The target is a bacterial SCP2 domain-containing protein: MTAATRAPSAQAWADAFAEASNTDPEIQAHGKYFTCSYLLDATERSYVVEVQSGRVTNVAVDPGPLDVAYDFAIRASAETWRGFGEPVPAPMFHGIWAATFQRDMRLEGKVLVLMQNLRCITRQIELLRVVGAPV

The starting binder is a nanobody, numbered sequentially rather than by an antibody scheme: QVQLQESGGGVVGPGGSLRLACAFSGRISSIFLAAWFRQTPGEERDFVAAILWSDGIASYGDFVEGRFTITRDNAKNTVNLQMNFLKPEDTADYYCAARVRISGTGDLDYWGQGTQVTVSS

The two are predicted to dock like this:
Amino acid sequence: MTAATRAPSAQAWADAFAEASNTDPEIQAHGKYFTCSYLLDATERSYVVEVQSGRVTNVAVDPGPLDVAYDFAIRASAETWRGFGEPVPAPMFHGIWAATFQRDMRLEGKVLVLMQNLRCITRQIELLRVVGAPV
Amino acid sequence: QVQLQESGGGVVGPGGSLRLACAFSGRISSIFLAAWFRQTPGEERDFVAAILWSDGIASYGDFVEGRFTITRDNAKNTVNLQMNFLKPEDTADYYCAARVRISGTGDLDYWGQGTQVTVSS
Repeated sequence: MTAATRAPSAQAWADAFAEASNTDPEIQAHGKYFTCSYLLDATERSYVVEVQSGRVTNVAVDPGPLDVAYDFAIRASAETWRGFGEPVPAPMFHGIWAATFQRDMRLEGKVLVLMQNLRCITRQIELLRVVGAPV
Repeated sequence: QVQLQESGGGVVGPGGSLRLACAFSGRISSIFLAAWFRQTPGEERDFVAAILWSDGIASYGDFVEGRFTITRDNAKNTVNLQMNFLKPEDTADYYCAARVRISGTGDLDYWGQGTQVTVSS
């Protein structure tokens, strides 16, 4: 037990996100080539999501500086991410593009990899309506 | 530092076509994303289409339903939106946007002033 009592909600979120993604029918149907890693960065909380052939294999909570091995990052304030976590999000939060141009969301790194997997990544972002924001 | 000028808007009947263009000028070498949005009075801007400048890979809003195509022309420094099978609900002000990635960590967004598309029944 290394830090068991300090951030149980973050690990619970990570487990729930992986489970929601791994049981999602759209990702199962379209995720054959969905293989990448990416950072979900909410400023004071972050996760690295690792995906292999449509399956989330790991969600690392608050990665250290040496854990920067990911293809791309999606960065935003906690407030912006909370917008995606509402059960019925405002239109600004129906995908990443409105937020990237009209709120504080930024895309960094190998954005080509993001675009190549956008259908599945968009679906994972939609799952925040059920799992909650990654804050 | 980057100026965007839309053109090609106008009035068309249902089922018609229009081609919007967005011309970039200024410090355009750092554009990494371009996009089209649309807005009706009293509402927030809706995402229409985006294109990754380097590779030309595009994404579309759900309402597009295969009717619109975004393309870019590196030689003319333009991004275009071909709109086919237009419906009255496509009536809106259409805005182009560009994201400029400054070396290091900075992204800056630029917006055009908009061009009106009216699909009259």

The site is largely helical, including target W97, A98, T100, F101, Q102, V111, L112 and M115, with L107 on a strand. Every structure and effect on binding here comes from computation, not experiment. Each round changes the running best and is compared with it.

Binder A50, in CDR2, rests against target W97. What does A50→V do?

Prediction: The change is computed to be strongly favorable and is carried forward. Valine still meets W97, though binder S59 loses its hydrogen bond and packing there. Two extra methyl groups probably fill the space beside the ring better.

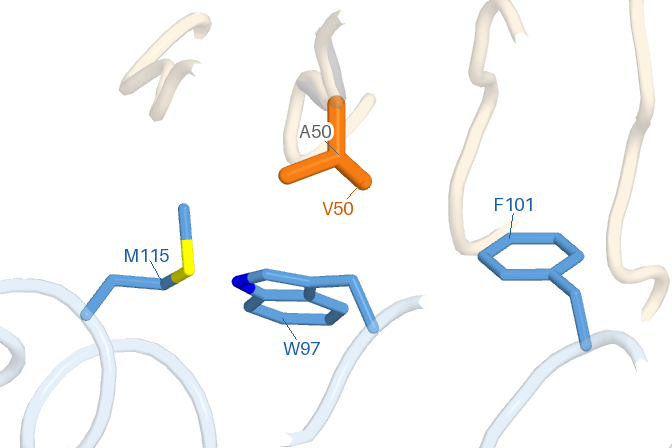
A50→V near target W97, F101 and M115, with the old side chain gray, the new orange and target residues blue. Throughout, dashed lines are the polar contacts of just the one model drawn; a bond that most other predictions lack is treated as absent in the text.

In CDR3, R99 hydrogen-bonds to the backbone of target T100 and lies against T100 and F101. How does R99→K fare?

Prediction: It is computed to be strongly unfavorable. The complex cannot be modelled reliably, leaving it unclear why lysine, also long and positive, does poorly in this setting.

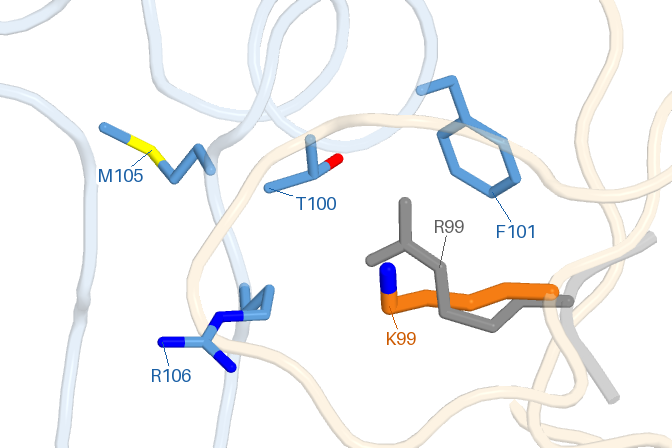
R99→K, overlaid on the earlier pose, near target T100 and F101.

I57, in CDR2, touches target L112, M115 and Q116. What follows from I57→A?

Prediction: Trimming it is computed to be unfavorable. Alanine reaches only M115, although binder D109 gains contact with target F101. Lost packing is a plausible cost.

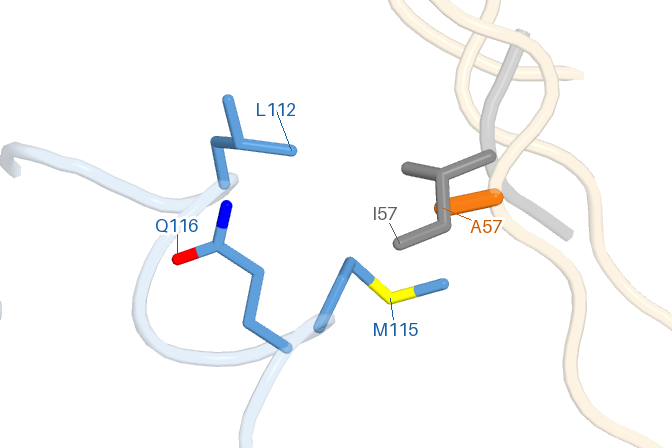
I57→A near target L112, M115 and Q116.

What about R99→A, at the arginine that bonds to target T100 and leans on F101?

Prediction: The effect is computed to be strongly unfavorable, and no dependable pose emerges. Alanine presumably misses both the hydrogen bond and the long chain's packing.

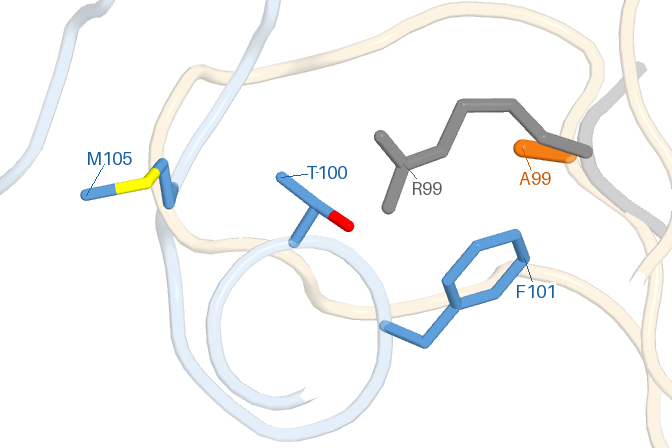
R99→A, overlaid on the earlier pose, near target T100 and F101.

L52, in CDR2, sits against target L112. What happens with L52→K?

Prediction: Lysine is computed to be strongly unfavorable, leaving the binder's placement uncertain. Burying a charge against this hydrophobic helix is probably costly.

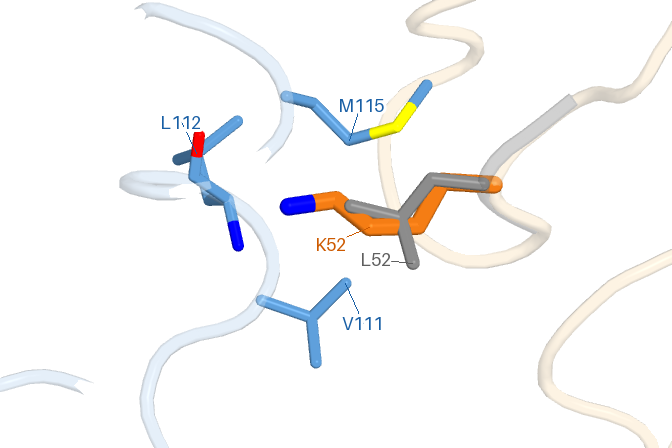
L52→K, overlaid on the earlier pose, near target V111, L112 and M115.

L33, in CDR1, contacts target W97 and F101. Where does L33→T lead?

Prediction: The swap is computed to be strongly unfavorable. Threonine keeps W97 but loses F101, even as binder L52 and S59 gain contacts. It seems too short and polar to span both rings.

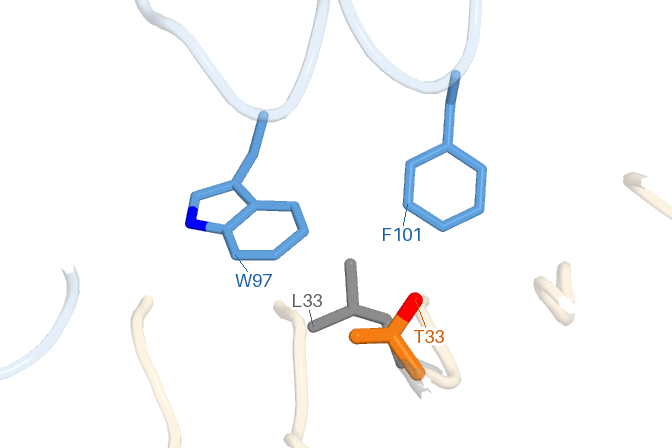
L33→T near target W97 and F101.

Binder A97, in CDR3, lies against target F101. How does A97→F turn out?

Prediction: It is computed to be strongly unfavorable, with no trustworthy pose. There may be no room for another ring where a methyl group already meets the target.

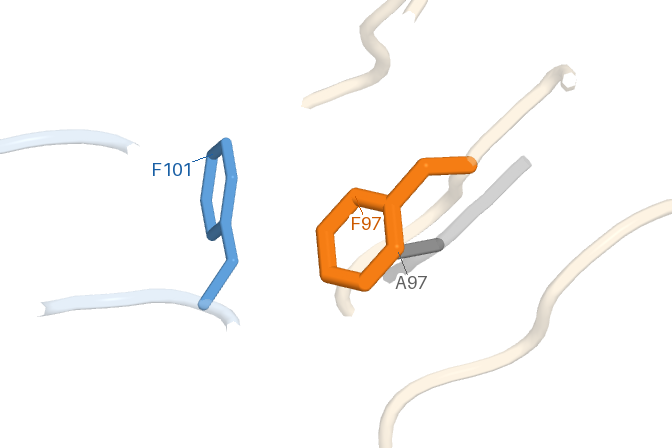
A97→F near target F101.

Binder A35 (CDR1) touches target F101, V50 touches target W97, and binder R101 (CDR3) hydrogen-bonds to target L107's backbone. What do A35→L, V50→A and R101→Y do together?

Prediction: The set is computed to be strongly unfavorable, and the pose is unresolved. Crowding, lost packing and a lost hydrogen bond could each contribute.

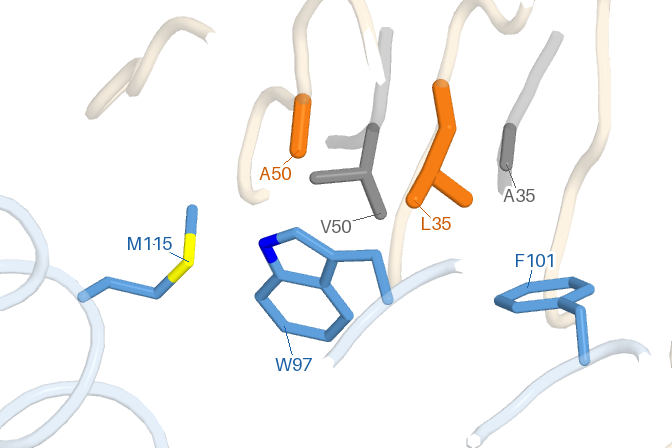
A35→L and V50→A near target W97, F101 and M115.

Binder I57 meets target L112, M115 and Q116; R99 meets target T100 and F101; and binder D107, in CDR3, grazes target L107. What of I57→A, R99→K and D107→Y combined?

Prediction: The trio is computed to be favorable and becomes the running best. K99 keeps arginine's hydrogen bond and packing, A57 retains only M115, and Y107 makes no lasting contact. Binder V50 gains target F101 and L52 gains target V111, while binder R101 loses its hydrogen bond and E44 its contacts with target M92 and R103. Two of these changes did poorly alone, so context evidently matters, but the contacts do not explain the reversal.

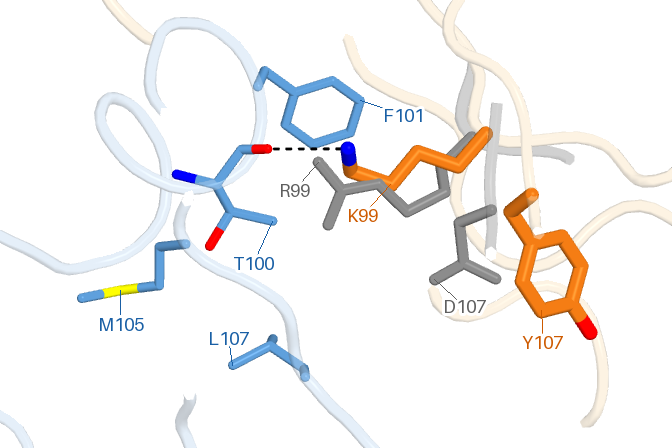
R99→K and D107→Y near target T100, F101 and L107.

Binder S54 (CDR2), G104 and G106 (both CDR3) make no persistent target contact. What comes of S54→K, G104→A and G106→D?

Prediction: Together they are computed to be unfavorable. D106 forms a salt bridge with target R106, and binder T105 adds a backbone hydrogen bond to it, but L52 loses target V111. K54 and A104 make no stable contact. Replacing two glycines may strain the loop.

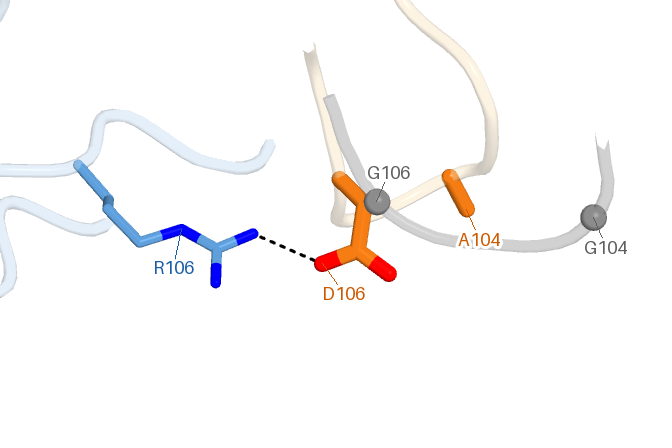
G106→D and G104→A near target R106.

V50 now touches target W97 and F101, while D109, in CDR3, brushes F101. How do V50→A and D109→S fare?

Prediction: The pair is computed to be strongly unfavorable. A50 keeps only W97 and S109 has no consistent contact, though binder Y107 gains a hydrogen bond to target L107's backbone. Losing valine's bulk is the likelier cause.

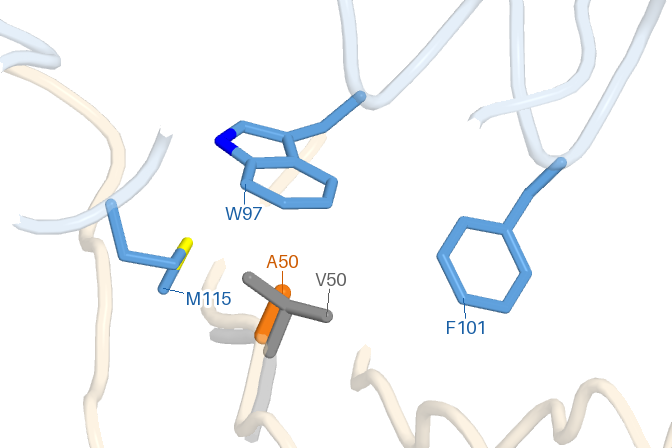
V50→A near target W97, F101 and M115.

V50 contacts both target rings, A57 contacts target M115, and L108, in CDR3, has no regular partner. What follows from V50→A, A57→E and L108→P?

Prediction: This combination is computed to be strongly unfavorable, without a credible pose. Reduced packing, a charge beside methionine or a proline-constrained loop could be responsible.

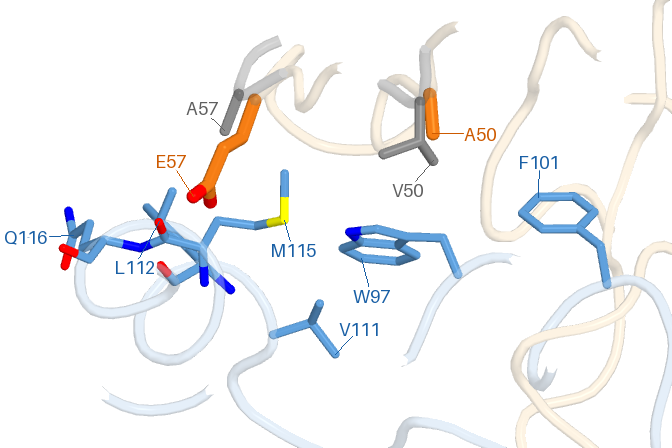
V50→A and A57→E, overlaid on the earlier pose, near target W97, F101 and M115.

L52 currently lies against target V111 and L112. What does L52→F do?

Prediction: Phenylalanine is computed to be strongly unfavorable, and the binding mode is uncertain. Taken with the lysine result, this suggests that the position needs leucine's shape as well as its hydrophobicity.

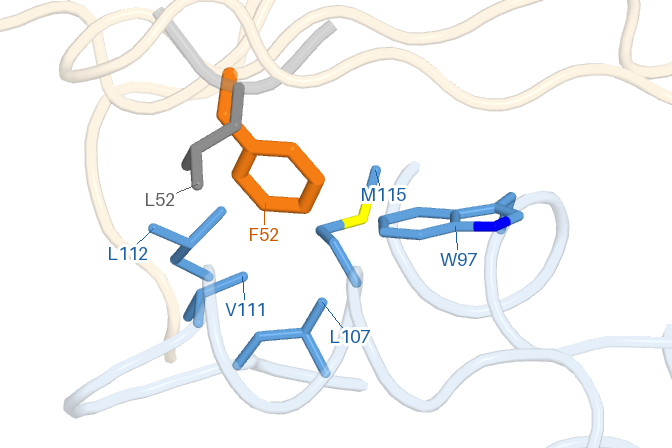
L52→F, overlaid on the earlier pose, near target V111, L112 and M115.

D55, in CDR2, rests on target L112, and V50 on target W97 and F101. What happens with V50→A and D55→E?

Prediction: They are computed to be strongly unfavorable. E55 keeps L112, but A50 leaves both rings and only skims target M115, again pointing to the missing valine.

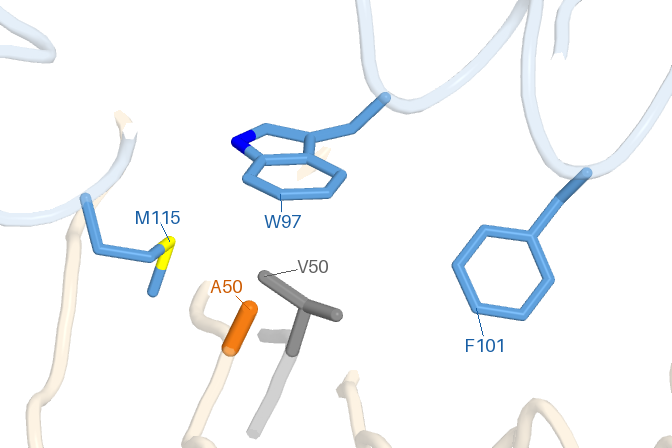
V50→A near target W97, F101 and M115.

With D55 against target L112 and D109 brushing target F101, what do D55→E and D109→S do?

Prediction: The pairing is computed to be favorable, and both are kept. E55 still meets L112 and S109 lightly touches target T100 and F101, which hardly explains the gain. Each earlier accompanied V50→A, further implicating that change in those losses.

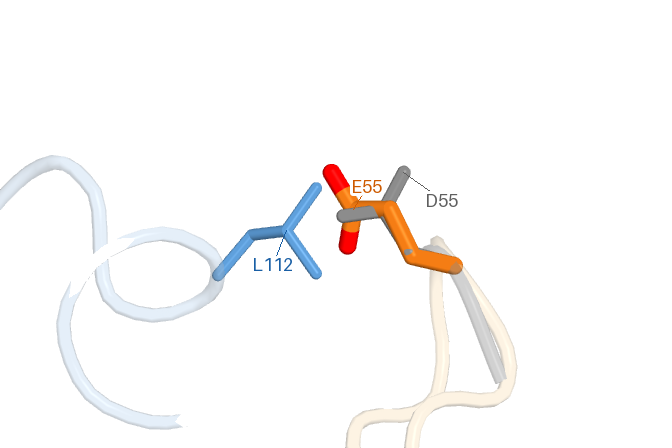
D55→E near target L112.

This design is the overall best, carrying A50→V, D55→E, I57→A, R99→K, D107→Y and D109→S, and is predicted to bind much better than the start: QVQLQESGGGVVGPGGSLRLACAFSGRISSIFLAAWFRQTPGEERDFVAVILWSEGAASYGDFVEGRFTITRDNAKNTVNLQMNFLKPEDTADYYCAAKVRISGTGYLSYWGQGTQVTVSS

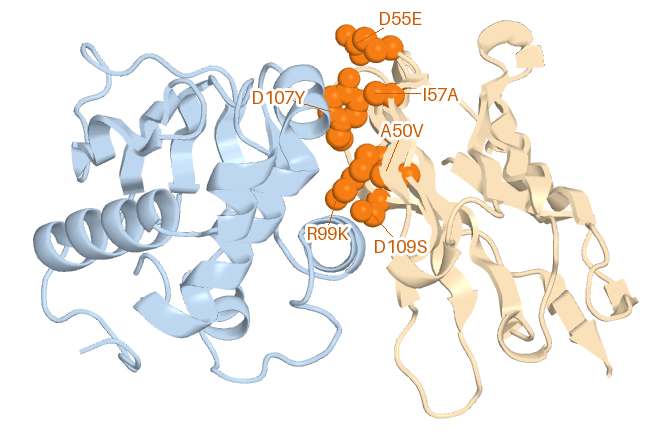
The final complex, target pale blue and binder pale orange, with side chains that differ from the start as orange spheres.

What does this target want? The predictions favor closely fitted hydrophobic cover for its W97 and F101. Binder V50 and L33 span both rings, framework F37, F47 and W111 add aromatic packing, and small A35 and A97 appear to leave room for F101. Binder L52 suits target V111, L112 and M115, flanked by F32, E55 and A57. Position 99 appears to need a long donor that reaches target T100's backbone: arginine, or lysine alongside the changes at 57 and 107.

The predictions argue against shrinking binder positions 33, 50 or 99, putting a ring at 97, or placing lysine or phenylalanine at 52. Here, added polar contacts do not appear to make up for poorer hydrophobic packing.